The target was an AraC family transcriptional regulator from Clostridium.

Target sequence: MLKACNLNKNKFYIKDIRIKKVLKLLKDREEISDTIIDDLAKSVFLSKSRLSHLFKEETNISLNSFIVITKIVKTYDYMLEGKNITDASIKAGFYSPSHFATTNKNMFGISANEIRKDIRVIEI

Starting binder: MKKKELIKLFLRIPKNPEEAIEILKKLEKLEKKEKDEEIKELLRIVKIIIQVYADDLIEGWIEWQKKQ

In silico complex, binder last:
């Protein structure tokens, strides 16, 4: 039954098992720390440089950009769990709430407080 | 599309593999329609995130089957 629900028709599927592992590790970690690229590279037995090139080759996205977005998304996930912006941003791995605020504003063009008001209307 | 609407896509977690397929199809249409390369790149990132969630849902179902 669920085999028919395989989402990848080969065109958009991530094929490299090392990149699949990296993506899963990023999804499952509670905190995206400063050492994340080192940790990921070690987990798949690559140098940081080789991991970054492989990630870009496989996904067409820079590893750094993906990590930044992962931290932002985890911050919003923690806020949906009930944490305030300060606690959520620190738990996700930002150096400070102000670093989160700047990064978020650069990414989405509006403040996290404005986005938080809209989160309550997201139908999942 | 507007960047603020983009955040809703990043937070739309599929509940089952069928929903993930529906979301991925909509994201592909949005990406093809979008002219802004920065927004197109963000849509590609959303697609990858949704695929990871979908893989987890499918893996969880497979593990459940083994326990039956």

Every structure here was computed, and every change in binding reflects a model's judgment of the interface rather than a measurement.

We began with I48V. The binder's Ile48, in helix 3, lay against the target's Leu23, Thr59, Ile61 and Phe66. The predicted outcome was essentially no change in affinity. Valine traded Thr59 for Ile14 and kept the rest, so a smaller branched side chain apparently sufficed. The starting design remained the incumbent, our best so far.

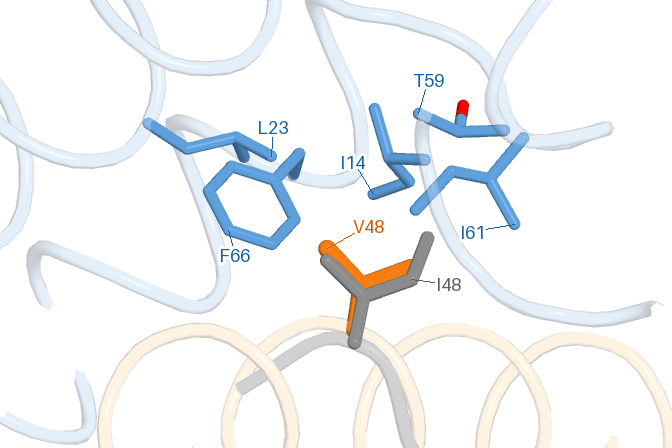
I48V beside the target's Ile14, Leu23, Thr59, Ile61 and Phe66, with the old side chain gray, the new one orange and target residues blue. These views use one predicted model apiece and draw its polar contacts as dashes; a bond that most other predictions lack is treated as absent in the text.

Next came K4R+A20V+I45L. Lys4 in helix 1 touched the target's Ile110, Ala20 had no steady partner, and Ile45 met Ile61, Phe66 and Ile69. Our calculations indicated that this mutant strongly disfavored complex formation. Arg4 gained a salt bridge to Asp118, Val20 made no steady contact, and Leu45 kept its partners. Helix 1 lost contact with the target's Tyr76 and Val73, which may have mattered, but no single swap could be blamed.

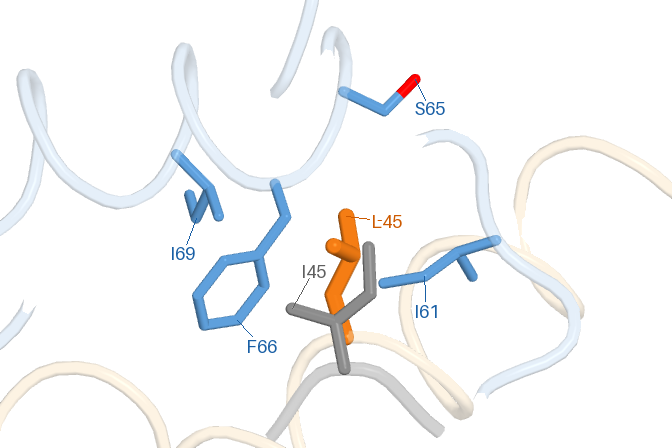
I45L with the target's Ile61, Ser65, Phe66 and Ile69.

K8H replaced a helix 1 lysine resting on the target's Ile122. In the model, it likely left complex formation unaffected. Histidine leaned on Asp118 instead, suggesting a tolerant position.

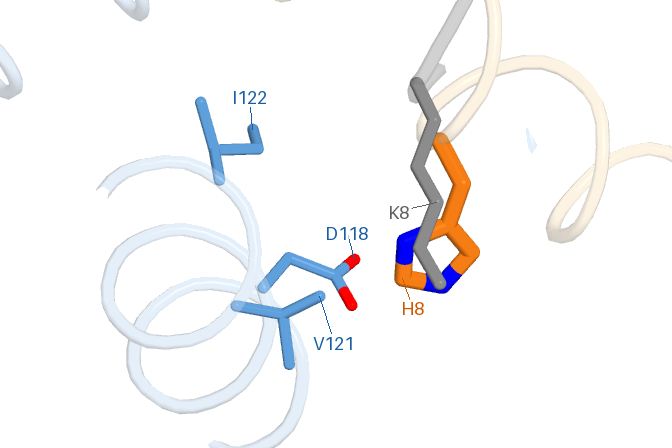
K8H with the target's Asp118, Val121 and Ile122.

In F10I+K15L+D56E, the original Phe10 touched the target's Ile69, Val73 and Phe108, loop residue Lys15 had no steady partner, and Asp56 formed salt bridges with Lys24 and Lys27. The prediction was a loss of affinity. The binder shifted, Ile10 kept only Val73, Leu15 found no partner, and Glu56 lost Lys24. Either the reduced packing or the lost salt bridge could have contributed.

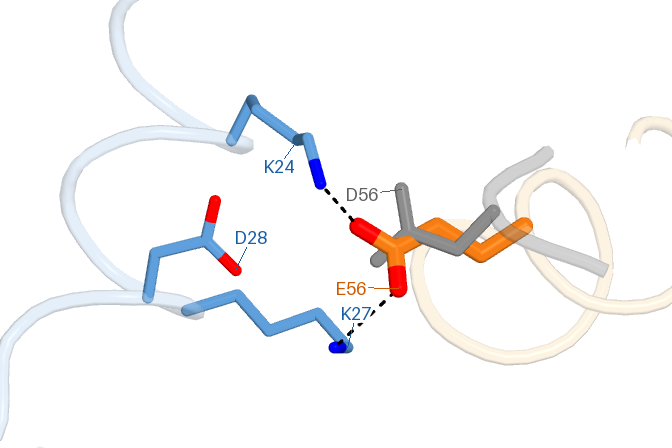
D56E with the target's Lys24, Lys27 and Asp28.

W61E replaced a helix 3 tryptophan that touched the target's Leu2. Our calculations indicated that it was roughly neutral toward complex formation. Glutamate made no steady contact, so the ring seemed dispensable, though the incumbent stayed.

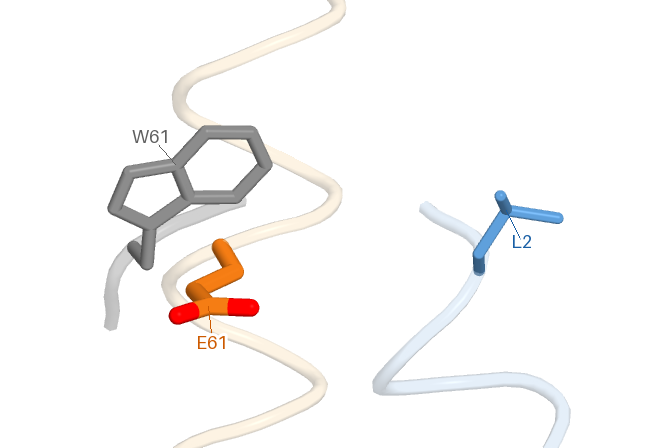
W61E with the target's Leu2.

F10W+D55M+I58Y changed Phe10 again, along with Asp55, which grazed the target's Tyr13, and Ile58, which had no steady partner. As modelled, it likely disfavored complex formation by a wide margin. Met55 reached Tyr13 and Lys20, while Tyr58 met Ala4, Cys5 and Leu7. Trp10 exchanged Ile69 for Ile72, and the binder's Ile7 lost Tyr76. Perhaps the larger ring disturbed helix 1 more than the added contacts could repay.

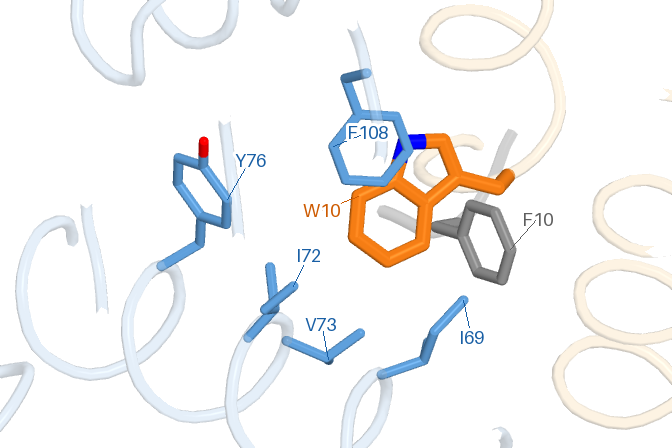
F10W with the target's Ile69, Ile72, Val73, Tyr76 and Phe108.

E19F altered a helix 2 glutamate with no steady target contact. The predicted result was a large loss of affinity. Phenylalanine found no partner either, and the contacts did not explain the drop.

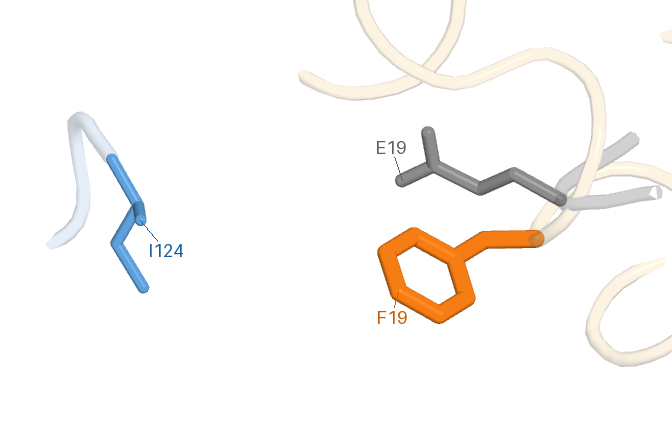
E19F with the target's Ile124.

I49M changed a helix 3 isoleucine lying against the target's Phe66. Our calculations indicated that it favored complex formation. Methionine kept Phe66 and reached Ile69 and Val73, so its longer, flexible chain plausibly fitted this hydrophobic surface better. This mutant became the incumbent.

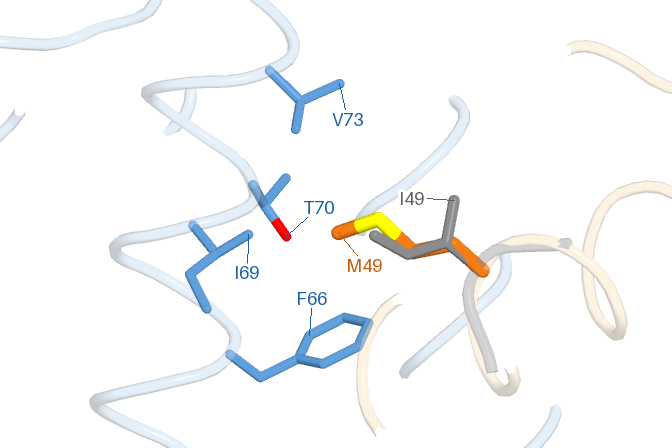
I49M with the target's Phe66, Ile69, Thr70 and Val73.

K4W+F10L+I48H revisited Lys4 on the target's Ile110, Phe10 on Ile69, Val73 and Phe108, and Ile48 in the patch around Leu23. By prediction, it likely disfavored complex formation. Trp4 added Ile115, but Leu10 kept only Val73, and His48 lost Leu23 and Phe66. A polar ring may have suited that greasy patch poorly, although the swaps were not separated.

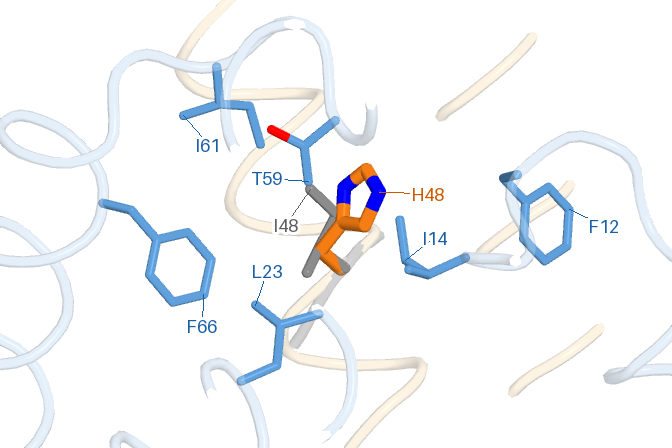
I48H with the target's Phe12, Ile14, Leu23, Thr59, Ile61 and Phe66.

F10K+L24F+E41A combined another swap at Phe10 with changes to Leu24, which touched the target's Phe12, and Glu41, which brushed Ile61 and Ser65. Predicted affinity fell sharply. Phe24 added Tyr13, Ala41 had no steady contact, and Lys10 retained only Val73. Placing a charge among hydrophobic side chains was a plausible cost.

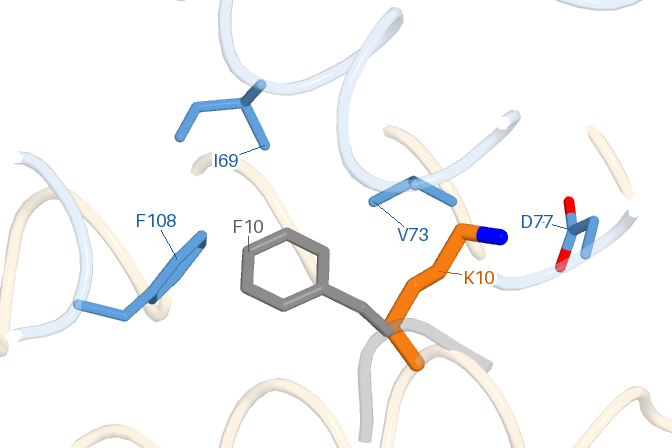
F10K with the target's Ile69, Val73, Asp77 and Phe108.

In I7L+Y53A+W61E, the outgoing Ile7 touched the target's Tyr76, Phe108 and Ile115, Tyr53 lay on Lys27, and Trp61 now met Met1. Our calculations indicated that the combination favored complex formation. Leu7 kept Tyr76 and Phe108, Ala53 only grazed Lys27, and Glu61 had no partner, while the binder's Met49 picked up Thr70. W61E had been neutral alone, hinting at the other swaps, but the contacts offered no clear explanation. The whole set passed into the new incumbent.

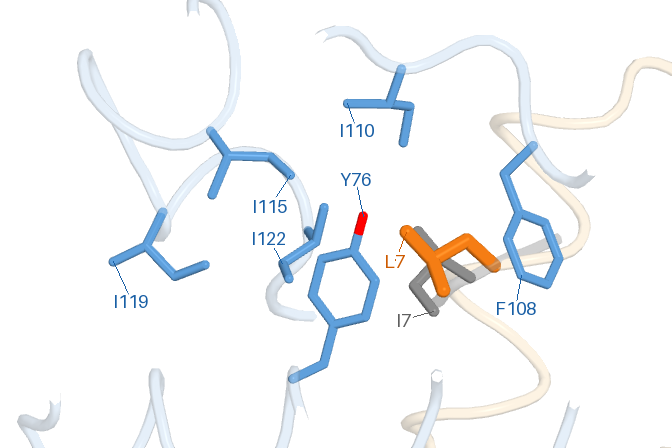
I7L with the target's Tyr76, Phe108, Ile110, Ile115, Ile119 and Ile122.

F10M+K47I+I48V changed Phe10, still on the target's Ile69, Val73 and Phe108, together with Lys47, which had no steady partner, and Ile48 in the Leu23 patch. In the model, this likely favored complex formation. Met10 preserved the ring's contacts, Ile47 gained Phe12, and Val48 held Leu23, Ile61 and Phe66. Since I48V had been neutral alone, methionine's flexibility or the new hydrophobic contact at 47 seemed likelier causes, though neither was isolated. This mutant took over as incumbent.

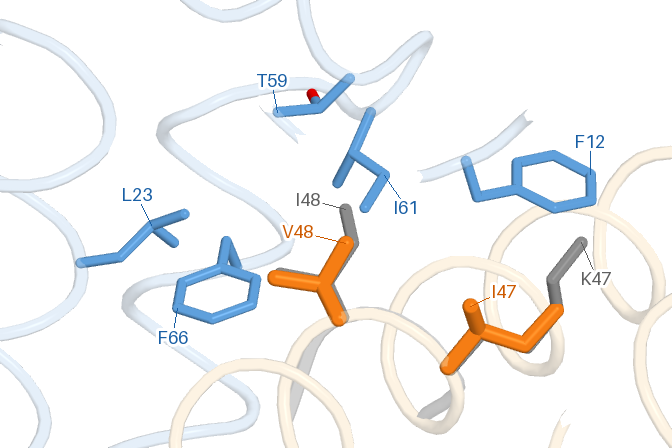
I48V and K47I with the target's Phe12, Leu23, Thr59, Ile61 and Phe66.

For K8H+R12K+E28I, the original Lys8 touched the target's Ile122, loop residue Arg12 grazed Glu123, and Glu28 met Asn10 and Phe12. The prediction was no real change in affinity. His8 hydrogen-bonded to Asp118 and Lys12 to the backbone of Ile122, while Ile28 kept only Phe12. Gains and losses may have cancelled, and the incumbent stayed.

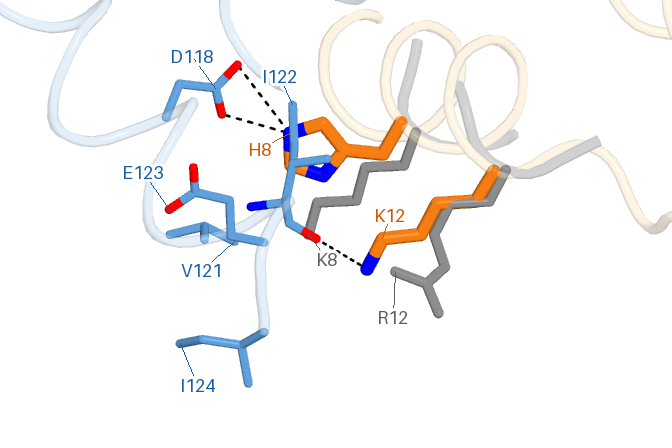
K8H and R12K with the target's Asp118, Val121, Ile122, Glu123 and Ile124.

R12I+E31A+M49F replaced Arg12 near the target's Glu123, Glu31 on Phe12, and Met49 on Phe66 and Ile69. Our calculations indicated that it disfavored complex formation. Ile12 reached Ile122 and Ile124, and Phe49 added Thr70 and Val73, but Ala31 lost Phe12. Elsewhere, the binder's Leu11 lost Ile122, and Glu41 lost Ile61 and Ser65. The rigid ring may have displaced neighboring contacts, though it was not tested alone.

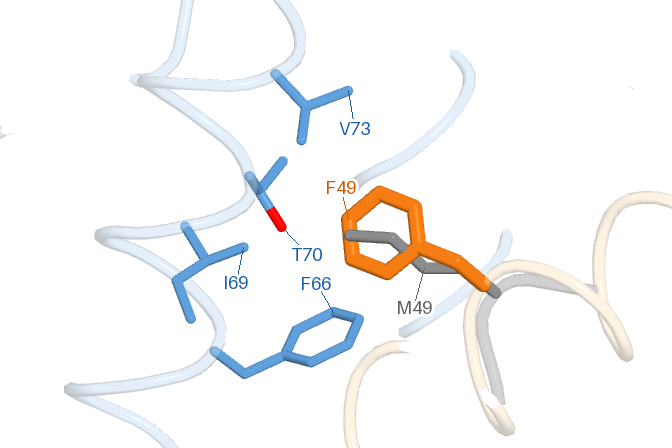
M49F with the target's Phe66, Ile69, Thr70 and Val73.

I45A+A54L+Q68N involved Ile45 on the target's Ile61, Ser65, Phe66 and Ile69, Ala54 on Leu7, and Gln68, which had no steady partner. As modelled, it likely left complex formation unaffected. Ala45 kept Phe66 and Ile69, Leu54 only brushed Leu7, and Asn68 remained free. The binder's Val48 gained Ile14 and Thr59, perhaps compensating for the smaller side chain at 45.

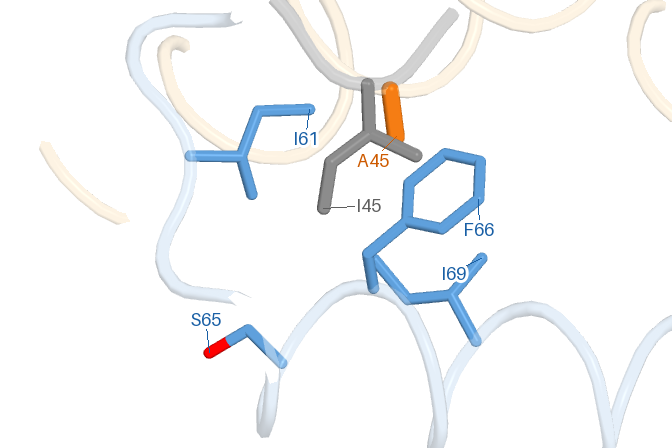
I45A with the target's Ile61, Ser65, Phe66 and Ile69.

R12K alone replaced the arginine grazing the target's Glu123. Predicted affinity was about the same. Lysine merely skimmed Ile124, as might be expected when the charge is conserved at the interface's edge.

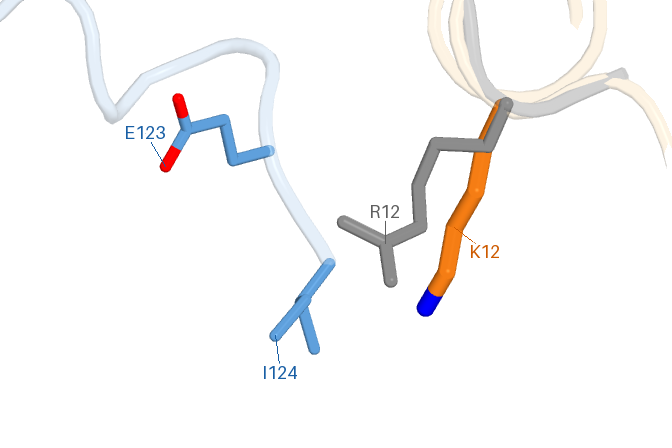
R12K with the target's Glu123 and Ile124.

K3I+A53W+E61Y changed Lys3 on the target's Phe108, Ala53 just within reach of Lys27, and the partnerless Glu61. Our calculations indicated that it strongly disfavored complex formation. Ile3 kept Phe108, Trp53 lay on Lys27, and Tyr61 found no partner. The binder's Glu18 lost its salt bridge to the target's Lys3, and Leu11 lost Ile122. Aromatic bulk at 53 and 61 may have been unhelpful, but the cause remained unresolved.

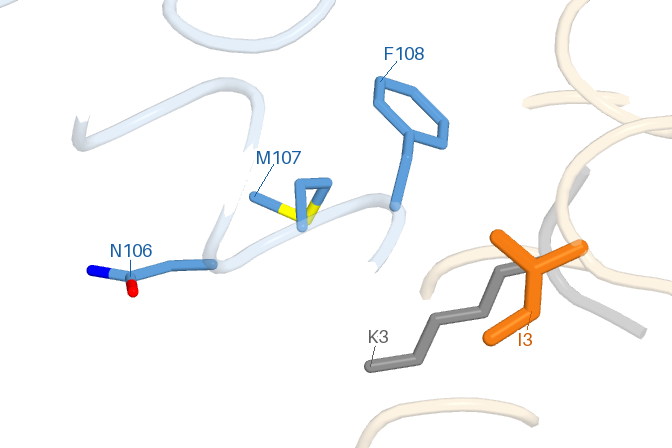
K3I with the target's Asn106, Met107 and Phe108.

L42Q replaced a helix 3 leucine resting on the target's Ile69. By prediction, it likely disfavored complex formation. Glutamine only skimmed Ile69, Met107 and Phe108, suggesting that a polar amide could not replace leucine's hydrophobic packing.

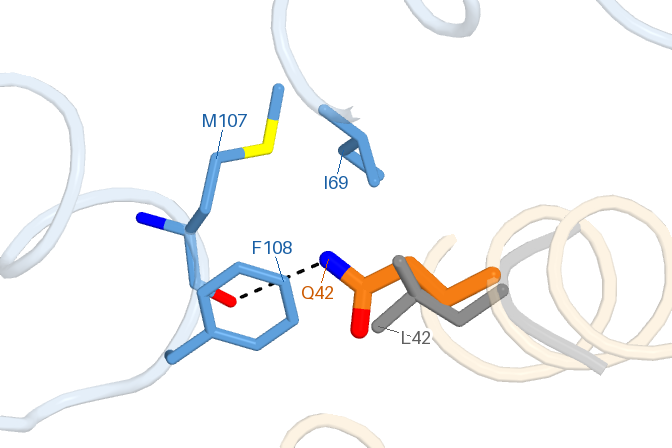
L42Q with the target's Ile69, Met107 and Phe108.

K8H was then tried alone in the current incumbent, where Lys8 still touched the target's Ile122. The predicted outcome was little change in affinity. Histidine kept Ile122 and hydrogen-bonded to Asp118, a bond that apparently added little.

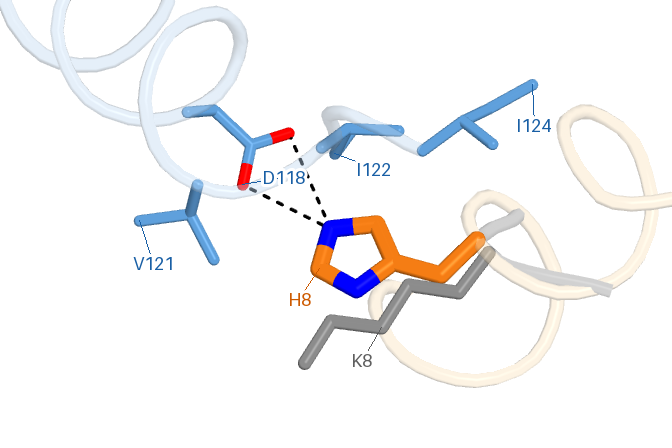
K8H with the target's Asp118, Val121, Ile122 and Ile124.

The incumbent thus finished as the overall best, carrying I7L+F10M+K47I+I48V+I49M+Y53A+W61E. Its interface was modelled with confidence, and it was predicted to bind far better than the starting design.

Final binder: MKKKELLKLMLRIPKNPEEAIEILKKLEKLEKKEKDEEIKELLRIVIVMIQVAADDLIEGEIEWQKKQ

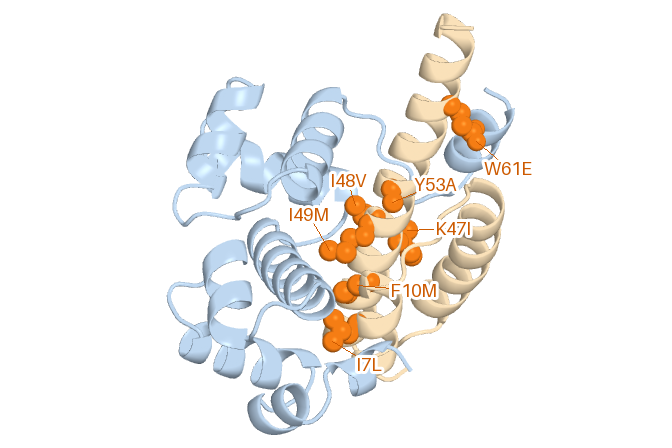
The final complex, with the target pale blue, the binder pale orange and side chains that differ from the start as orange spheres.

Taken together, the predictions favored a hydrophobic interface carried by binder helices 1 and 3. In helix 1, Leu7 and Leu11 covered the target's Tyr76 and Ile122, while methionine at 10, like the original phenylalanine, spanned Ile69, Val73 and Phe108. Every mutant that lost Ile69 from that position fared worse, although each carried other swaps.

In helix 3, the clearest computed preferences were flexible methionine at 49, against the target's Phe66 and Ile69, and leucine over glutamine at 42. Isoleucine or valine suited 48, beside Leu23, Ile61 and Phe66, and Ile47 on Phe12 belonged to a favorable combination. Position 45 tolerated alanine in the mutant tested. At the rim, the best design kept Asp56 paired with the target's Lys24 and Lys27.

The predictions argued against phenylalanine at binder position 19 and, less directly, against polar or charged side chains on the hydrophobic patches and large rings at 49 and 53. Extra hydrogen bonds from positions 8 and 12 brought no predicted gain. What the models favored was moderately sized hydrophobic side chains that fitted without disturbing their neighbors.